The target is a gene transfer agent family protein from Xanthobacter.

Target sequence: MPANPGEVEVTLDGKAFVLRSTLRAAKEVSASAGGFIGAYQRLAAFDFSTYVAIVAAGLGKRSSDVEDAVYATGIAPLSAPLSRFVQLLANGGKEPEEPKGLDDEEGTSSGEA

Starting antibody Fv, numbered sequentially along each chain: VH: EVQLVQSGAEVKKPGASVKVSCKASGYNFTKYWIYWVRQAPGQGLEWIGEIKPSRGKTNFNEKFKSRATLTVDTSTSTAYLELSSLRSEDTAVYYCARIDNEDYWGQGTLVTVSS VL: DIQMTQSPSSLSASVGDRVTITCKASQNIKSYLAWFQQKPGKAPKGLIRSTRILNSGVPSRFSGSGSGTDFTLTISSLQPEDFATYYCQQQDFYPWTFGQGTKVEIK

Predicted starting complex, target first:
């Protein structure tokens, strides 16, 4: 189940956390990545520093507080949730309105024990 | 199904050590932190520390750091808490747990410290 | 260490009542608060994580709210199986500290 509106749940190093869309997080991510387009580009490039910065902003923690957990988790499992989180930040914490019938495409995320 | 099964009750004298085991089954043992929590009789819960089995990283409550050792044996999917220099105030039920979006707890191990 | 203070320390209520338990942190813990239920002779059971997210299998009559230092667990319609002691725990700063507990007794 997804978290509340404006939130994205992530697993970092085997612990569940919630990234929260706040004005402060939006400012931090935009500033560190050169805007939200820059954040998407750096996520696509698997830029480790950008992953750390987005997680830190979403958790309300410093990058130094989370970088070990991000490294231990790996970039690949974080790509989708962080992209979704940047999307929320860019829309003021709101889900984009979608055309009817598109909201349940999950892919391969089932099967975690 | 996920299960955490702990070793049985222990009676110890002050100054001794105790080692409590926590055998995990039903999931990938190395992917999740194991927490250790204790509860003295009639009292609330106290967090002791945690260990990540994949790399042995630990975080401790400073209160216990000098006397507590957390280890794992990944070949048997078992976590261990060893508490040394036991005192009467260490009398408690000791729990292991895996806590994330679902939580799983061992049944508890009563450790009684008496002279 | 962050001190977690629960109120009340105990309460009695009837089946069907709305029950509210509060938890106050000695400093801002953002939303890093969990709630646990413990029945006599049993291990604790996690109910809620990150202030309001229900753990799998937890009935929807349980809800959490709050932020910063003030947090609430609500049981919207108390059931006989909800007789238990409830603990909050902050998960922002080590050591992860519990509140002292709130015992809920069914009349």
């Amino acid at each position: 189940m997804p978290a509340n509106p404006g939130e994205v749940e992530v697993t970092l190093d085997g612990k569940a956390f919630v990234l929260r869309s706040t004005l402060r997080a939006a400012k931090e991510v935009s500033a560190s990545a050169g805007g939200f387009i820059g954040a998407y580009q750096r996520l696509a490039a698997f830029d480790f520093s950008t992953y750390v910065a987005i997680v830190a902003a979403g958790l309300g923690k410093r990058s130094s507080d989370v970088e070990d957990a991000v490294y231990a988790t790996g970039i690949a499992p974080l790509s989708a949730p962080l992209s979704r989180f940047v999307q929320l930040l860019a829309n003021g914490g709101k889900e984009p309105e979608e055309p009817k019938g598109l909201d349940d495409e999950e892919g391969t995320s089932s099967g975690e024990a | 199904e996920v299960q955490l099964v702990q070793s049985g009750a222990e009676v110890k004298k002050p100054g001794a050590s105790v080692k409590v085991s926590c055998k995990a089954s039903g999931y990938n043992f190395t992917k999740y932190w194991i927490y250790w929590v204790r509860q003295a009789p009639g009292q609330g819960l106290e967090w002791i520390g945690e260990i990540k089995p994949s790399r042995g990283k630990t975080n401790f409550n400073e209160k216990f750091k000098s006397r507590a050792t957390l280890t794992v044996d990944t070949s048997t999917s078992t976590a261990y808490l060893e508490l040394s220099s036991l005192r009467s105030e260490d009398t408690a039920v000791y729990y292991c747990a895996r806590i994330d979006n679902e939580d799983y707890w061992g049944q508890g191990t009563l450790v009684t410290v008496s002279s | 260490d962050i001190q977690m203070t629960q109120s009340p320390s105990s309460l009695s209520a009837s089946v069907g009542d709305r029950v509210t338990i509060t938890c106050k942190a000695s400093q801002n813990i953002k939303s890093y608060l969990a709630w646990f239920q413990q029945k006599p002779g049993k291990a604790p059971k996690g109910l809620i994580r990150s202030t309001r997210i229900l753990n799998s299998g937890v009935p929807s009559r349980f809800s959490g709210s709050g932020s910063g230092t003030d947090f609430t667990l609500t049981i919207s319609s108390l059931q006989p199986e909800d007789f238990a002691t409830y603990y909050c725990q902050q998960q922002d700063f080590y050591p992860w500290t519990f509140g002292q507990g709130t015992k809920v007794e069914i009349k």

Nothing here comes from a laboratory, as every structure and outcome is a computed prediction.

Do isoleucine in place of light Ser31 and lysine in place of light Ser50 do anything to binding? Yes, they are predicted to weaken it greatly compared with the starting design, our first incumbent. Both serines hydrogen-bond to target Arg20, Ser50 through its backbone, and the new design cannot be placed reliably. Isoleucine lacks a hydroxyl and lysine brings positive charge near an arginine, so either could be responsible.

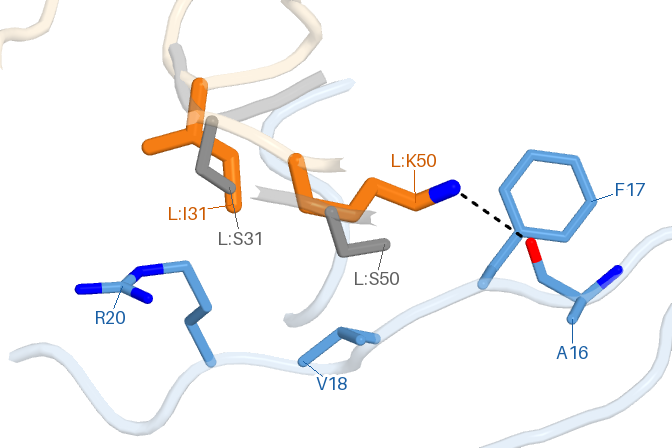
Lysine at light 50 and isoleucine at light 31 near target Val18 and Arg20, with old side chains gray, new ones orange and target residues blue. The close-ups each come from a single predicted structure, whose polar contacts are dashed; the discussion ignores those that don't recur across predictions.

Do proline in place of heavy Tyr32 and arginine in place of light Tyr94 push affinity up or down? Far down, by prediction, with no dependable binding arrangement. Heavy Tyr32 only grazes target Gly14, but light Tyr94 hydrogen-bonds to target Lys15. Arginine may repel that lysine, while proline could distort the first heavy loop.

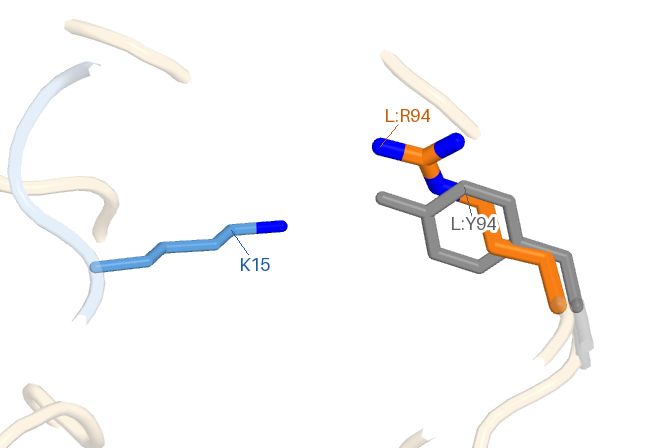
Arginine at light 94 near target Lys15, laid onto the earlier design's pose.

Does a design with tryptophan in place of heavy Tyr32, aspartate in place of light Ser31 and leucine in place of light Asp92 impair binding? Yes, predicted binding suffers badly, and no clear complex forms. Aspartate might seem a good partner for target Arg20, but leucine cannot keep the salt bridge from light Asp92 to target Lys61. That loss is a plausible cause, though the effects cannot be separated.

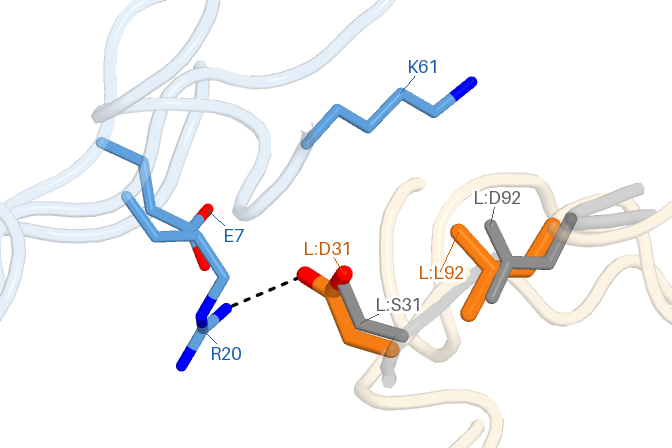
Aspartate at light 31 and leucine at light 92 with target Glu7, Arg20 and Lys61.

With serine in place of heavy Asp100, leucine in place of heavy Glu102 and tyrosine in place of light Ser31, how does the binder compare with the incumbent? It is predicted to bind better, and becomes the new incumbent. The tyrosine lies against target Arg20 and reaches far enough to hydrogen-bond to the backbone of target Val18 and Gly58. Light Ile53 also meets target Val18, while light Trp96 leaves target Lys15. The heavy substitutions make little or no contact, but removing their negative charges may contribute.

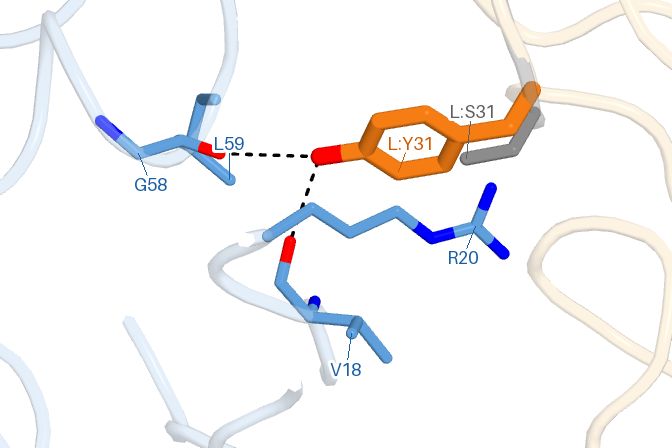
Tyrosine at light 31 among target Val18, Arg20, Gly58 and Leu59.

Should glutamine in place of heavy Tyr35, together with aspartate in place of light Arg52, be avoided? No, the pair boosts predicted binding and is carried forward. In the second light loop, Arg52 bridges to target Glu7 but sits near the like charge of target Arg20. Aspartate reverses this, bridging to Arg20 and hydrogen-bonding to target Asn4, at the price of lying near Glu7. The glutamine only brushes target Lys15, but heavy Ser100 and light Trp96 now press against that lysine, so either substitution may help.

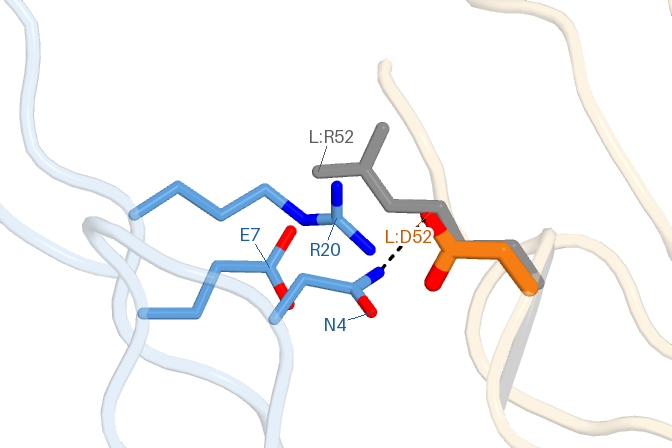
Aspartate at light 52 with target Asn4, Glu7 and Arg20.

In what direction, if any, would arginine in place of light Lys30 and glycine in place of light Asp92 move binding? Steeply downward in the prediction, which finds no convincing fit. Light Lys30 rests on target Gly60, and arginine at least keeps its charge. Glycine gives up the salt bridge to target Lys61, which again casts suspicion on losing Asp92.

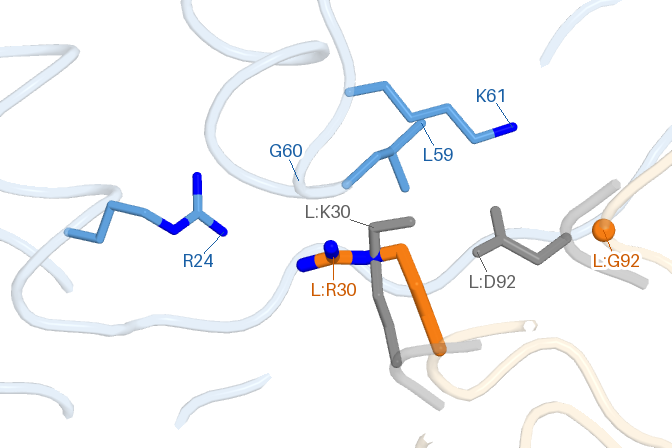
Arginine at light 30 and glycine at light 92 near target Leu59, Gly60 and Lys61.

Do arginine in place of heavy Lys52 and asparagine in place of light Tyr31 make any difference? Yes, they are expected to weaken binding severely, leaving the binder's position uncertain. Arginine could in principle keep the lysine's salt bridge to target Asp13, but its broader tip may fit poorly. Asparagine probably cannot match the tyrosine's reach across target Arg20 to the backbone of Val18 and Gly58.

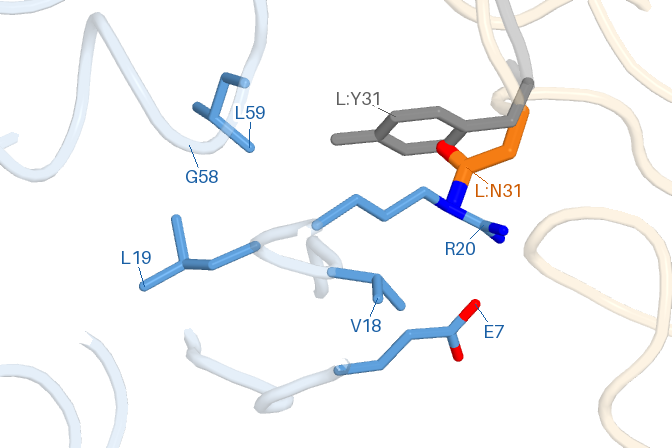
Asparagine at light 31 near target Val18, Arg20 and Gly58, laid onto the earlier design's pose.

Would you expect proline in place of heavy Asn101 and glutamate in place of light Tyr32 to raise or lower affinity? They raise predicted affinity, and this design takes over as incumbent. The proline trades a hydrogen bond to target Thr11 for a snug contact with target Ala16, and heavy Ser100 gains a bond to that alanine's backbone. Proline may stiffen the third heavy loop in a useful shape. Light Ser50 also adds a hydrogen bond to target Arg20.

The glutamate's contacts do not explain the gain. It merely skims target Phe17, where the tyrosine leaned on Phe17 and Lys61 and bonded to the backbone of Leu59. Neighboring light Tyr31 loses its bonds to the target backbone too.

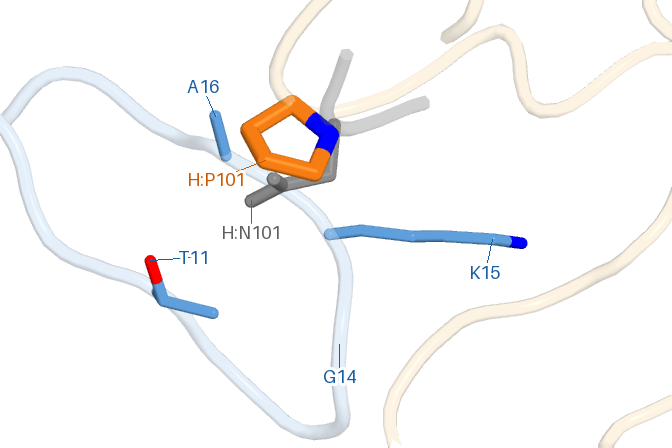
Proline at heavy 101 with target Thr11, Gly14, Lys15 and Ala16.

Do serine in place of heavy Leu102 and serine in place of light Asp52 impair binding? No, predicted binding is about the same, and the incumbent stays. Heavy 102 has no lasting target contact either way. Light Ser52 gives up the bonds to target Asn4 and Arg20, and light Ile53 leaves target Val18, but the like-charge pairing with target Glu7 also disappears. Shedding the original arginine may therefore matter more than gaining aspartate.

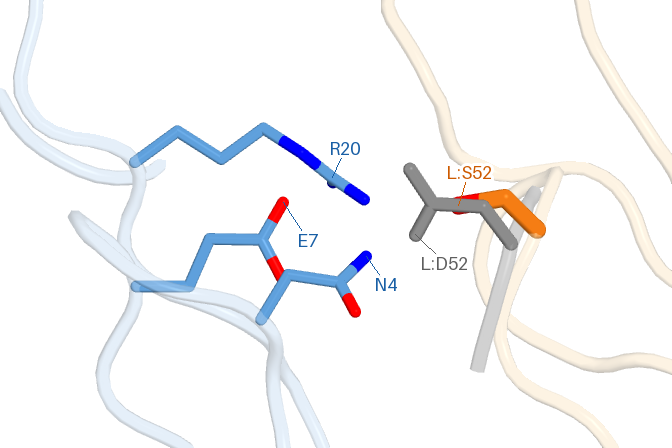
Serine at light 52 with target Asn4, Glu7 and Arg20.

How does a design with tryptophan in place of light Tyr31, isoleucine in place of light Arg49 and alanine in place of light Asp92 compare with the incumbent? Its predicted binding is far worse, with no trustworthy placement. Neither the bridge from framework Arg49 to target Glu9 nor that from Asp92 to target Lys61 can survive these nonpolar replacements. Whether tryptophan alone would suit target Arg20 remains open.

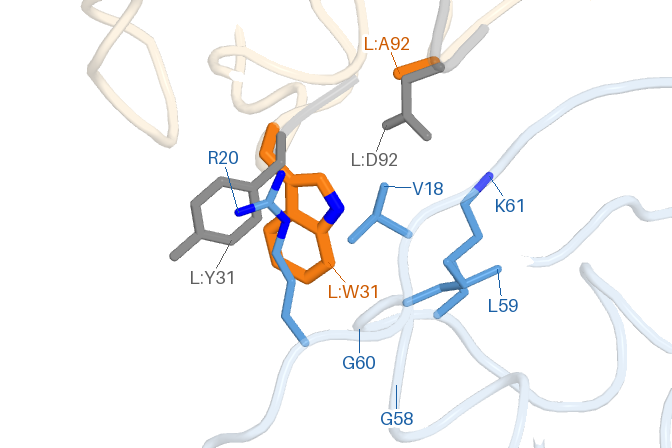
Tryptophan at light 31 and alanine at light 92 with target Val18, Arg20 and Lys61, laid onto the earlier design's pose.

Should we steer clear of serine in place of heavy Tyr32, threonine in place of heavy Ser100 and lysine in place of heavy Pro101? As a set, yes, since predicted binding drops. Ser32 loses the tyrosine's contact with target Gly14. Thr100 no longer leans on target Lys15 or bonds to the backbone of Ala16, perhaps because its branched side chain fits less well, although Lys101 still meets Ala16. Heavy Lys52 gains a bond to the backbone of target Asp13, while light Ser50 loses one to target Arg20.

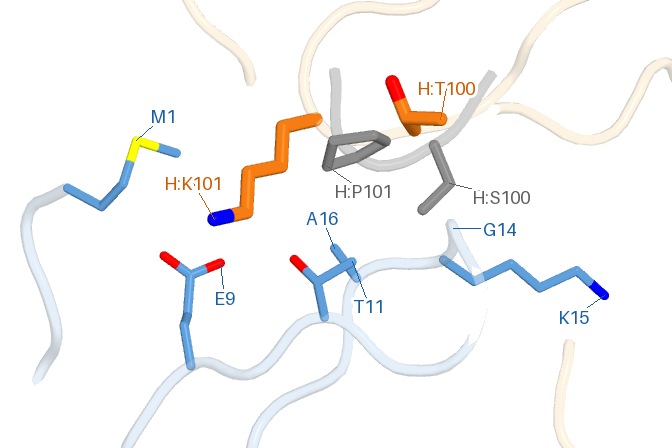
Lysine at heavy 101 and threonine at heavy 100 near target Gly14, Lys15 and Ala16.

Which way, if any, would glutamine in place of heavy Trp33 and aspartate in place of light Thr51 move binding? Sharply downward, according to the prediction, and the complex is left unresolved. Light Thr51 hardly reaches target Arg20, whereas heavy Trp33 covers target Gly14 and Lys15 and hydrogen-bonds to the backbone of Asp13. Glutamine can donate a hydrogen bond but lacks the broad ring, making it the likelier cause.

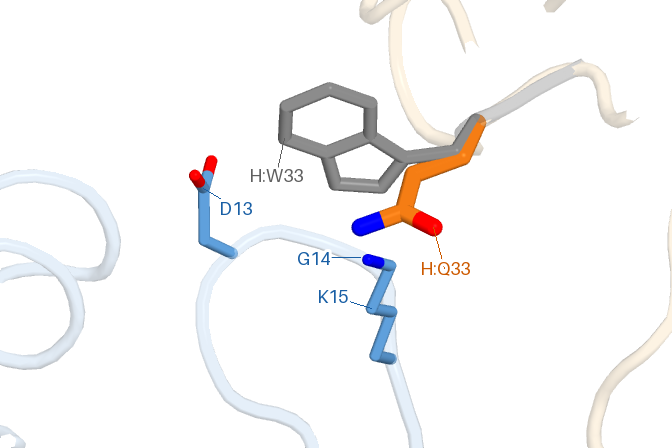
Glutamine at heavy 33 near target Asp13, Gly14 and Lys15, laid onto the earlier design's pose.

Do phenylalanine in place of heavy Arg55, threonine in place of light Ser50 and arginine in place of light Tyr94 affect binding at all? Yes, they greatly weaken it in the prediction. Phenylalanine loses the salt bridge to target Asp13 and finds no steady partner. Threonine keeps the contact with target Val18 and its own backbone bond to target Arg20, but drops the serine's additional bond. Arg94 replaces a hydrogen bond to target Lys15 with a like charge beside it, supporting the repulsion suspected earlier.

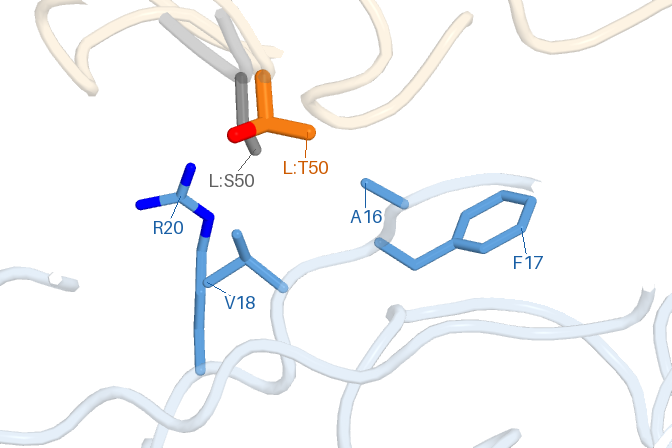
Threonine at light 50 with target Ala16, Phe17, Val18 and Arg20.

Is affinity pushed up or down by methionine in place of heavy Tyr32 and glutamate in place of heavy Trp33? Modelled affinity falls a long way, and no credible arrangement emerges. Both rings that rest on target Gly14 are gone. Glutamate also cannot donate the tryptophan's hydrogen bond, and it may be repelled by target Asp13.

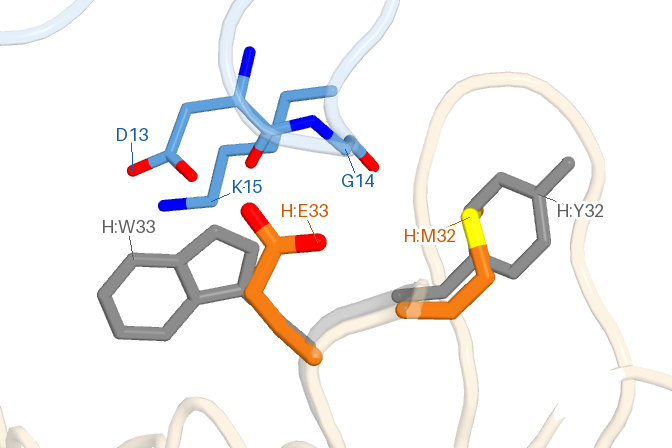
Glutamate at heavy 33 and methionine at heavy 32 near target Asp13, Gly14 and Lys15, laid onto the earlier design's pose.

Do glycine in place of heavy Tyr32 and glutamate in place of light Arg49 harm binding? Yes, the predicted harm is large, and the binder finds no well-defined position. Glycine leaves no side chain to meet target Gly14, and glutamate would turn the salt bridge with target Glu9 into a likely repulsion.

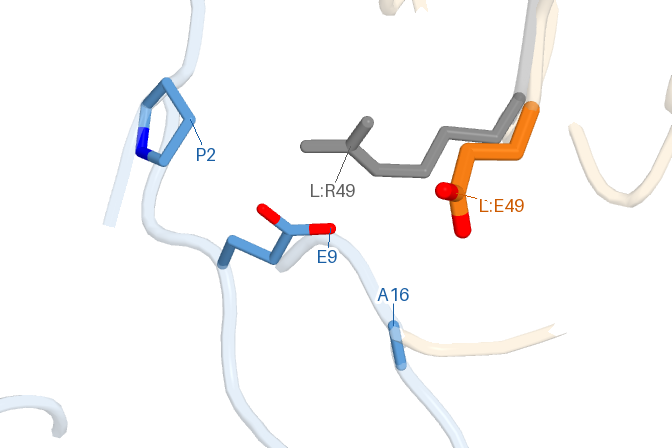
Glutamate at light 49 near target Pro2, Glu9 and Ala16, laid onto the earlier design's pose.

The incumbent is thus the best design overall, with a confidently modelled interface and far better predicted binding than the start. It carries forward heavy Gln35, Ser100, Pro101 and Leu102, and light Tyr31, Glu32 and Asp52.

Final sequence: VH: EVQLVQSGAEVKKPGASVKVSCKASGYNFTKYWIQWVRQAPGQGLEWIGEIKPSRGKTNFNEKFKSRATLTVDTSTSTAYLELSSLRSEDTAVYYCARISPLDYWGQGTLVTVSS VL: DIQMTQSPSSLSASVGDRVTITCKASQNIKYELAWFQQKPGKAPKGLIRSTDILNSGVPSRFSGSGSGTDFTLTISSLQPEDFATYYCQQQDFYPWTFGQGTKVEIK

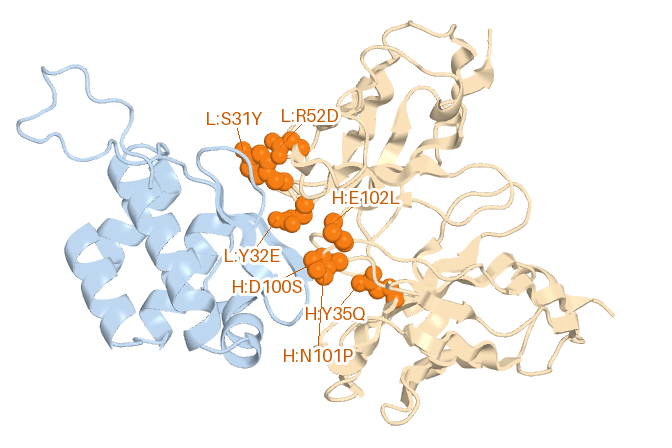
The whole final complex, with the target pale blue, the binder pale orange and side chains that differ from the start as orange spheres.

What does this target want? Since substitutions always came in groups, each preference is an inference. Around the target's Asp13 to Ala16, the predictions favor aromatic rings at heavy 32 and 33, positive heavy Lys52 and Arg55 facing Asp13, and compact heavy Ser100 and Pro101 against Ala16. Target Lys15 is held by acidic heavy Glu50 and aromatic light Tyr94 and Trp96.

Around target Val18 and Arg20, they favor tyrosine at light 31, a small serine at light 50 and aspartate or serine at light 52. They also favor keeping light Arg49 opposite target Glu9 and light Asp92 opposite target Lys61, while heavy 102 appears tolerant. They weigh against breaking those salt bridges, giving up the heavy aromatic rings, and bringing positive charge close to target Lys15 or Arg20.